# Mutating a minibinder against a bacteriocin immunity protein

This site on a gammaproteobacterial bacteriocin immunity protein posed a mixed chemical problem: acidic side chains and exposed loop backbone, both costly to strip of water, lay beside small hydrophobic patches. All structures and binding outcomes here were predicted by computation, and none came from an assay.

Target sequence: MKNDEKIIESIFSELFDDNLPRYQNSLTSPIDNNDDVYAKARKALSKLDEQDKTAIFDFFKVVISDTSSTIFGTIDGSHFPPNIDGDFTLTYEDEEIQGSLQDLFIEKAENKGIFN

Starting binder, 72 residues: NEEEYRELEEEFKRAIEDILRAGITDEKEFQARLRDTVRLYFARARALGLANHEVVRIMSRTVQEAKQEWRQ

In silico complex, binder last:
């Protein structure tokens, strides 16, 4: 497996197989006495039925994917945030891996049906 | 929506082809022309209400292929 593919596979898996389920478990946990962002989200989610909760967590996938894609596109030089005019290089184990990161990531997101 | 996709994609590809045909030899000039074009069409795609992943499908591969072609 090429290094750009390996890194995208690893990051994609961490975001969708590890981090997202951990947030889902945390945010559907019993309401506590805290007043932070997590506690407020738990309170709001507790008012929804399971179908509506699922819809919201499915949309978290879209937010995660769009955020990651913007970062990868910027590093690849296919996206240009305001005031960022230069090129980036990204090296992993003596290999430049920028260029296809966004395409590889979005392909995985599409294949998982995240935008359906 | 599919017609908006196709029309915008065709215009973007044509704009990129025009940059390649311009005979630019200076890397900083090529990058500036490419960057300005990408920013313009990104803004147009967002104004049409395209989702981020739809914009990526239109633009990302074309940009990378253009950079490869310019370097040869």
């Amino acid at each position: 497996m090429k290094n750009d593919e390996k890194i995208i596979e690893s990051i994609f898996s961490e975001l969708f197989d590890d981090n997202l389920p951990r947030y889902q478990n945390s945010l559907t946990s019993p309401i506590d006495n805290n007043d932070d962002v997590y506690a407020k989200a738990r309170k709001a989610l507790s008012k929804l039925d399971e179908q509506d909760k699922t819809a919201i967590f499915d949309f978290f996938k879209v937010v995660i994917s769009d955020t990651s894609s913007t970062i990868f596109g910027t590093i690849d030089g296919s996206h240009f945030p305001p005031n960022i005019d230069g090129d980036f290089t990204l090296t992993y184990e003596d290999e430049e891996i920028q260029g296809s990161l966004q395409d590889l990531f979005i392909e995985k997101a599409e294949n998982k049906g995240i935008f359906n | 929506n599919e017609e908006e996709y196709r029309e915008l994609e065709e215009e973007f590809k044509r704009a990129i082809e025009d940059i390649l045909r311009a005979g630019i030899t200076d890397e900083k000039e090529f990058q500036a022309r490419l960057r300005d074009t990408v920013r313009l069409y990104f803004a147009r795609a967002r104004a049409l209400g395209l989702a981020n992943h739809e914009v990526v499908r239109i633009m990302s591969r074309t940009v990378q292929e253009a950079k490869q072609e310019w370097r040869q």

Each variant was built from and compared with the working design, meaning the best one up to that point.

## Ser39 and Met53

Serine in place of Arg39, with methionine in place of His53, was computed to be unfavorable. On helix 2, arginine had formed a salt bridge with target Asp85 and hydrogen bonds to the backbone of target Phe80, Pro81 and Ile84. Serine kept none of these, which probably outweighed methionine's wider packing from helix 3.

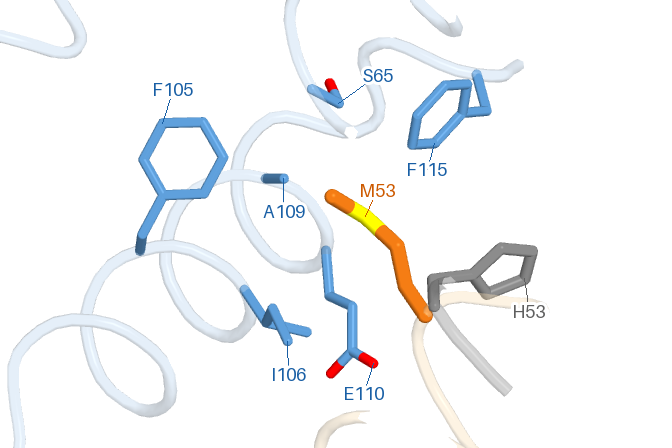
Methionine in place of His53 near target Phe105, Ile106 and Phe115, with the old side chain gray, the new orange and target residues blue. Throughout, dashed lines are the polar contacts of just the one model drawn; the text follows the consensus of the predictions, so the two can differ.

## Ile64 and His67

Isoleucine in place of Gln64 and histidine in place of Lys67 were computed to be strongly unfavorable. Both original helix 3 residues had hydrogen-bonded to the backbone of target Asp76, and lysine also to that of Gly77. No reliable pose emerged, so the loss of those bonds was only a plausible cause.

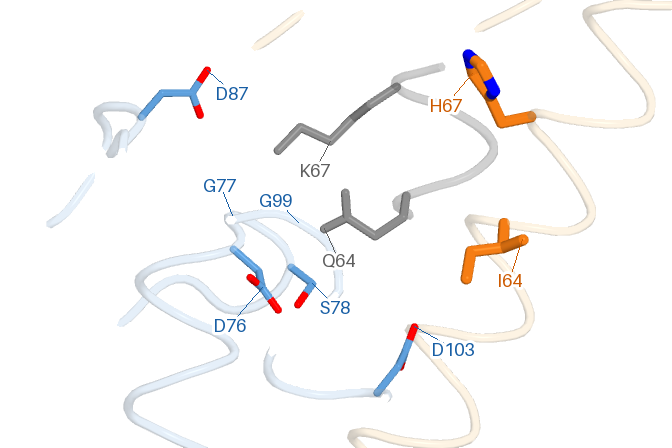
Ile64 and His67 overlaid on the earlier pose, near target Asp76, Gly77 and Gly99.

## Thr52 and Ala56

Threonine in place of Asn52, plus alanine in place of Val56, was computed to be favorable, and both were carried forward. On helix 3, threonine preserved the packing against target Asp66, while alanine only grazed target Gln102 and Ile106, where valine had rested. The contacts did not explain the gain.

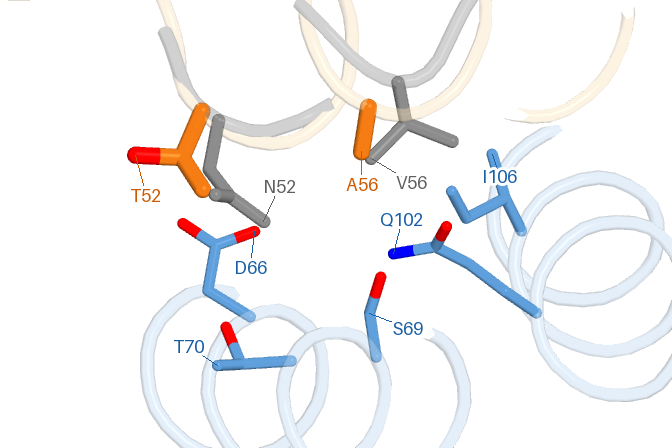
Thr52 and Ala56 beside target Asp66, Gln102 and Ile106.

## Met39 and Asp64

With methionine in place of Arg39 and aspartate in place of Gln64, the variant was computed to be highly unfavorable. It could not be placed on the target with confidence. Methionine lacked arginine's charge and hydrogen-bond donors, and aspartate could not donate to the backbone of target Asp76 and Gly99, so either may have been responsible.

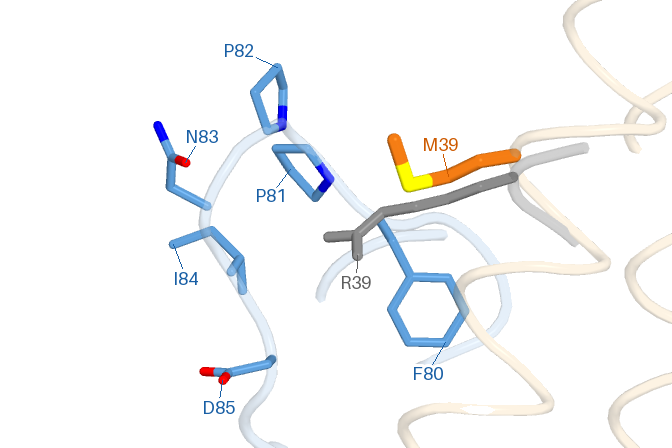
Met39 with the target loop from Phe80 to Asp85.

## Phe38 and Leu42

Phenylalanine in place of Val38, alongside leucine in place of Phe42, was computed to be unfavorable. The new ring on helix 2 reached target His79 as well as Phe80, whereas leucine gave up the old ring's contact with His79. Extra bulk at position 38 may have fitted the loop poorly, since binder Arg39 lost a backbone hydrogen bond there.

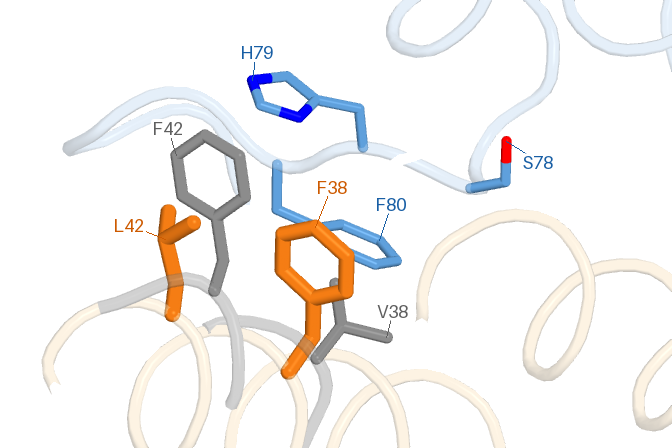
Phe38 and Leu42 near target Ser78, His79 and Phe80.

## Leu38 and Arg64

Leucine in place of Val38 and arginine in place of Gln64 were computed to be markedly unfavorable. The binder shifted, with arginine pairing with target Glu110, away from glutamine's former backbone partners. Leucine still met target Phe80, but binder Arg35 lost its salt bridge to target Asp85. The new ion pair apparently did not compensate for the rearrangement.

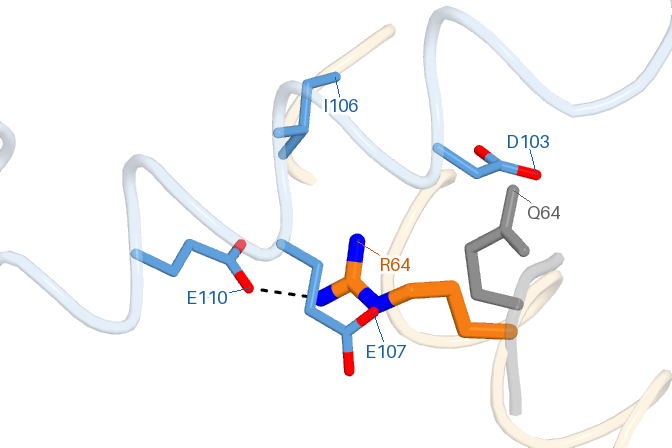
Arg64 near target Asp103, Glu107 and Glu110, with the old binder overlaid on the new pose.

## Gly31, Ile34 and Asn60

Glycine in place of Gln31, isoleucine in place of Leu34 and asparagine in place of Ser60 were together computed to be favorable, and all entered the working design. Serine, on helix 3, had hydrogen-bonded to target Gln102 and Asp103. The longer amide bonded to target Asp76, Ser78 and the Asp103 backbone, spanning loop and helix. That seemed the likeliest benefit, although it was not isolated. The two new helix 2 residues only brushed the target, and glutamine's bond to target Asp87 disappeared.

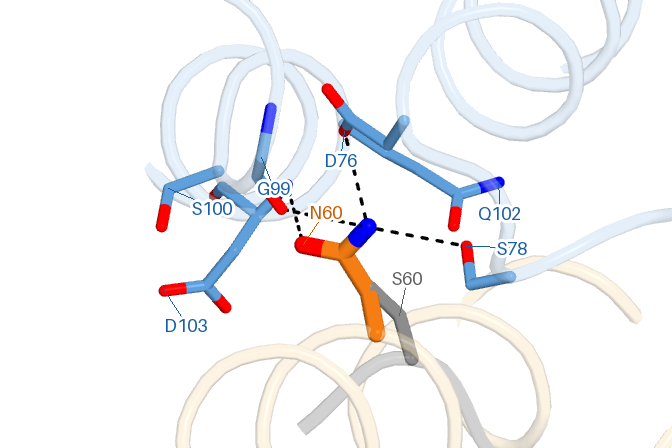
Asn60 among target Asp76, Ser78, Gln102 and Asp103.

## Lys44 and Pro55

The pairing of lysine in place of Arg44 with proline in place of Val55 was computed to be unfavorable. Neither position consistently touched the target, before or after. Proline, which lacks a backbone amide hydrogen, may have distorted helix 3, where nearby binder His53 and Arg57 stopped packing against target Glu110.

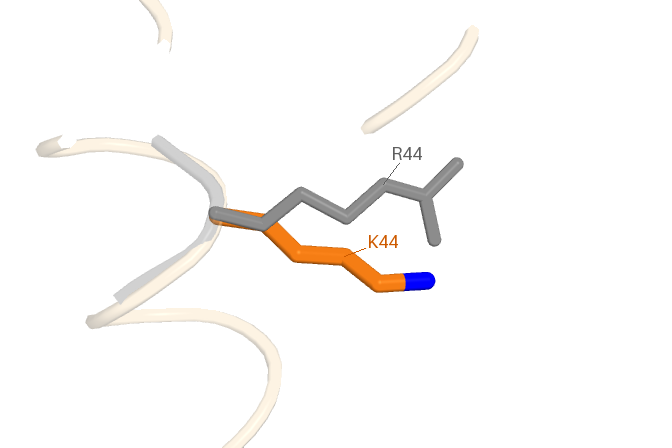
Lysine in place of Arg44, with no target residue near enough to draw.

## Phe8 and Ala42

Phenylalanine in place of Leu8, with alanine in place of Phe42, was computed to be favorable, and both were kept. Position 8, on helix 1, made no lasting target contact, and alanine surrendered the packing against target His79. Binder Lys67 gained a bond to the target Asp76 backbone while binder Arg39 lost one to target Phe80, leaving no clear explanation.

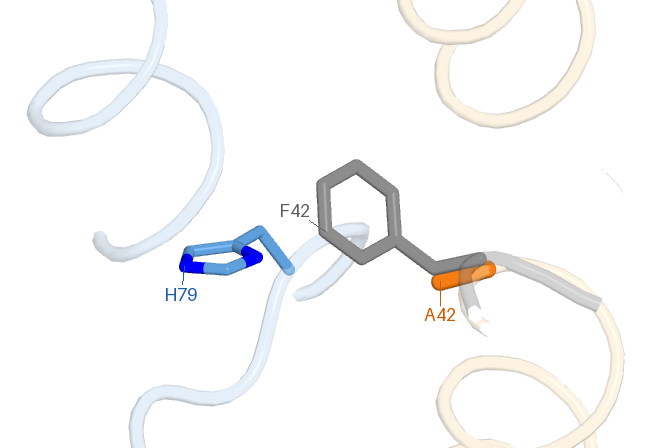
Alanine in place of Phe42, near target His79.

## Gln35 and Gln38

Glutamine in place of both Arg35 and Val38 was computed to be severely unfavorable. These helix 2 residues had covered target Phe80, with arginine also engaging target Asp85. No dependable pose was found, but removing a positive charge and putting a polar amide against an aromatic patch could both have hurt.

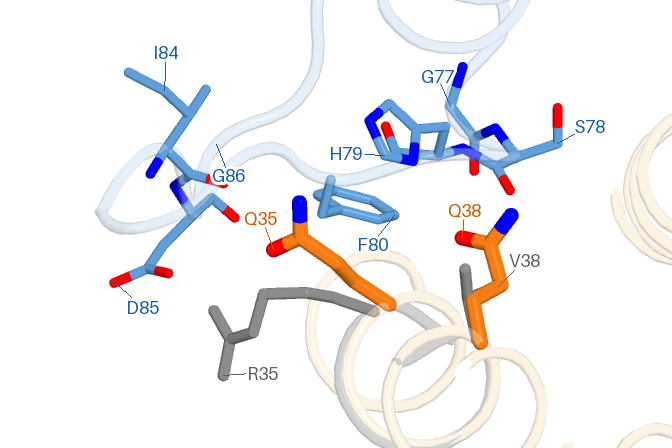
Gln35 and Gln38 overlaid on the earlier pose, near target Phe80 and Asp85.

## Pro51, Ile59 and Ser60

Proline in place of Ala51, isoleucine in place of Met59 and serine in place of Asn60 were computed to be strongly unfavorable. Proline sat in a binder loop without engaging the target, and isoleucine settled against target Ser78. Serine still touched target Gln102 but made none of asparagine's hydrogen bonds, a likely source of the penalty.

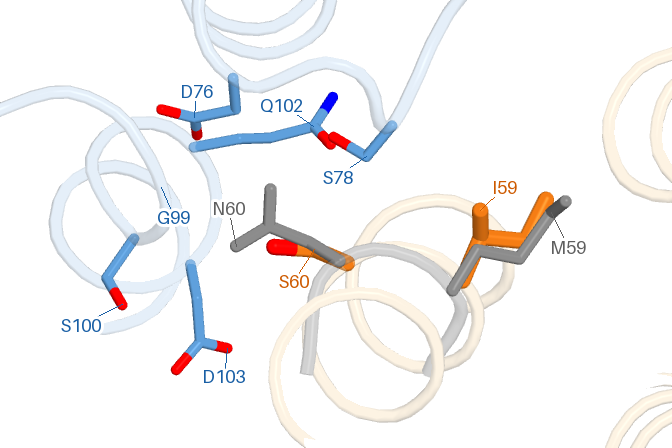
Ile59 and Ser60 near target Asp76, Ser78 and Gln102.

## Leu38 and Tyr67

A variant with leucine in place of Val38 and tyrosine in place of Lys67 was computed to be very unfavorable. Leucine retained contact with target Phe80, but tyrosine lost lysine's bond to the target Asp76 backbone. Both Leu38 variants fared badly, so crowding at that position was also a possible cause.

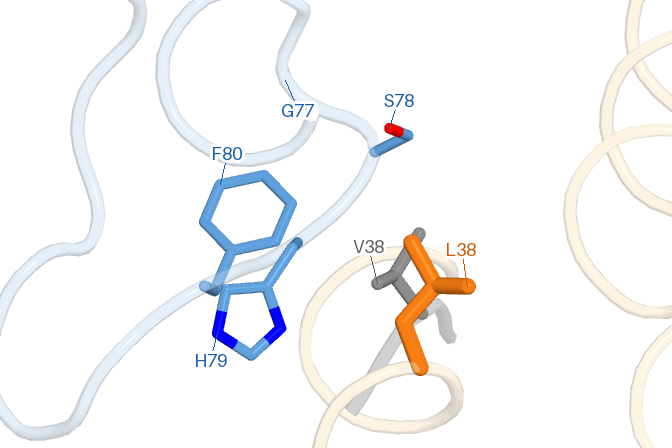
Leu38 beside target Ser78, His79 and Phe80.

## Glu57 and Ser60

Glutamate in place of Arg57, combined with serine in place of Asn60, was computed to be sharply unfavorable. From helix 3, arginine had lain across target Ile106 and formed salt bridges with target Asp103 and Glu110. Glutamate instead brought a negative charge near Glu110, presumably repelling it. Serine bonded to target Asp103 but no longer reached the loop.

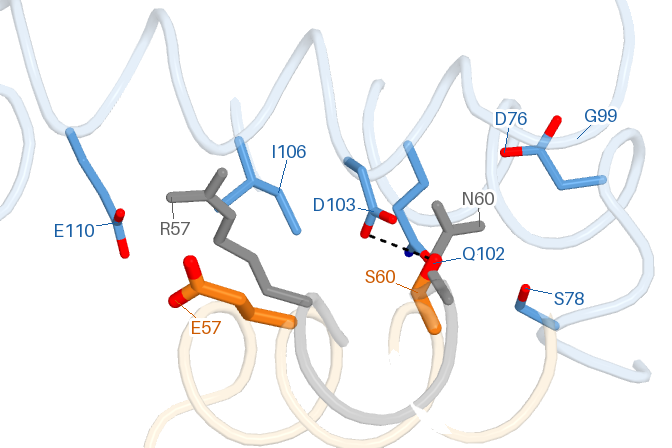
Glu57 and Ser60 with target Ser78, Asp103 and Glu110.

## Leu8, Val56 and Ser60

Restoring leucine in place of Phe8, valine in place of Ala56 and serine in place of Asn60 was computed to be heavily unfavorable. Position 8 stayed off the interface. Valine regained target Ile106 as binder His53 lost it, and serine bonded only to target Gln102 and Asp103. The missing link to the loop was again a suspect, though serine never returned alone.

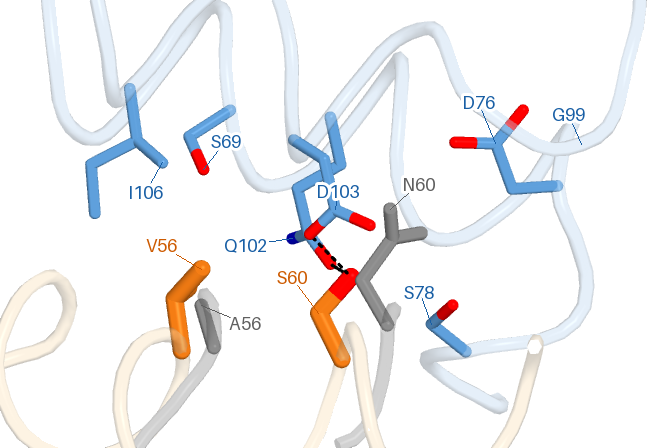
Val56 and Ser60 near target Gln102, Asp103 and Ile106.

## Glu35, Lys57 and Ala61

Glutamate in place of Arg35, lysine in place of Arg57 and alanine in place of Arg61 were computed to be strongly unfavorable. Glutamate faced the like charge of target Asp85. Lysine kept the salt bridge to target Glu110, but both helix 3 bridges to target Asp103 vanished. Poorer charge matching on both helices probably contributed.

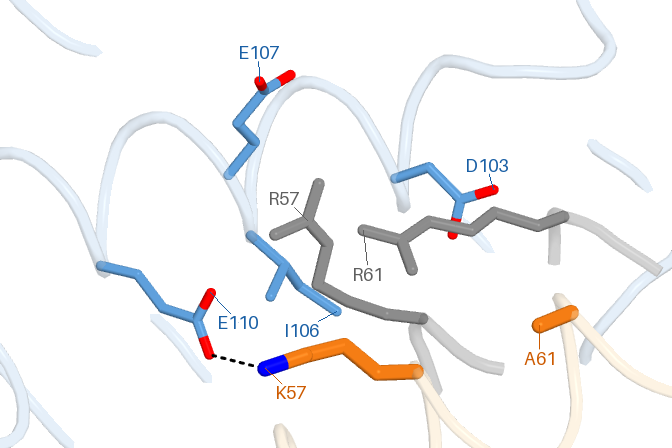
Lys57 and Ala61 near target Asp103, Ile106 and Glu110.

## Ala39 and Pro57

Alanine in place of Arg39 and proline in place of Arg57 were computed to be unfavorable by a wide margin. Alanine no longer reached the target loop, and proline retained only target Ile106. Both arginines' salt bridges were gone, and proline may also have strained helix 3.

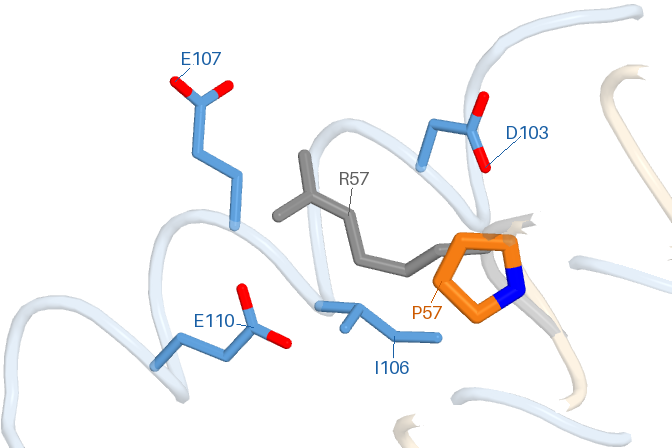
Pro57 with target Asp103, Ile106 and Glu110.

## The resulting design and what the predictions favored

The best design was the variant that introduced Phe8 and Ala42, which also carried Gly31, Ile34, Thr52, Ala56 and Asn60. It was computed to be far more favorable than the start, with a confidently predicted interface.

Final sequence: NEEEYREFEEEFKRAIEDILRAGITDEKEFGARIRDTVRLYAARARALGLATHEVARIMNRTVQEAKQEWRQ

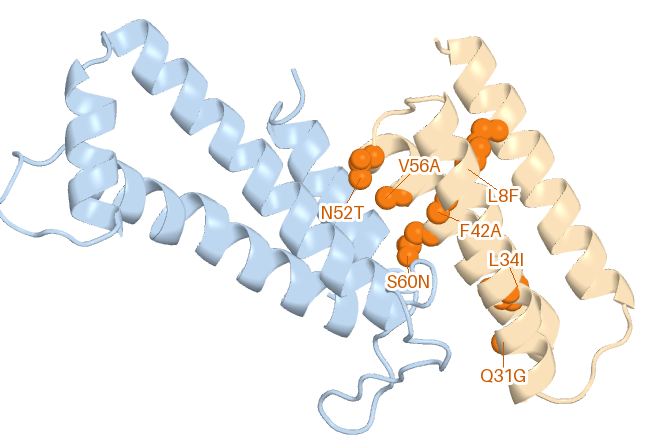
The final complex, with the target pale blue, the binder pale orange and the mutated side chains as orange spheres.

On binder helix 2, the predictions favored arginines at 35 and 39, long enough to cover target Phe80 while engaging Asp85 and the loop backbone, with a compact valine at 38. On helix 3, they favored arginines at 57 and 61 facing the target's acidic helix, asparagine at 60 linking that helix to the loop, and the polar Gln64 and Lys67 near target Gly99 and Asp76. Binder His53 covered target Ile106 and Phe115, and alanine sufficed at 42 and 56.

The predictions disfavored acidic residues at binder positions 35, 57 and 64, larger side chains at 38, a return to serine at 60, and proline within helix 3. Because mutations always came in groups, each of these preferences remained an inference.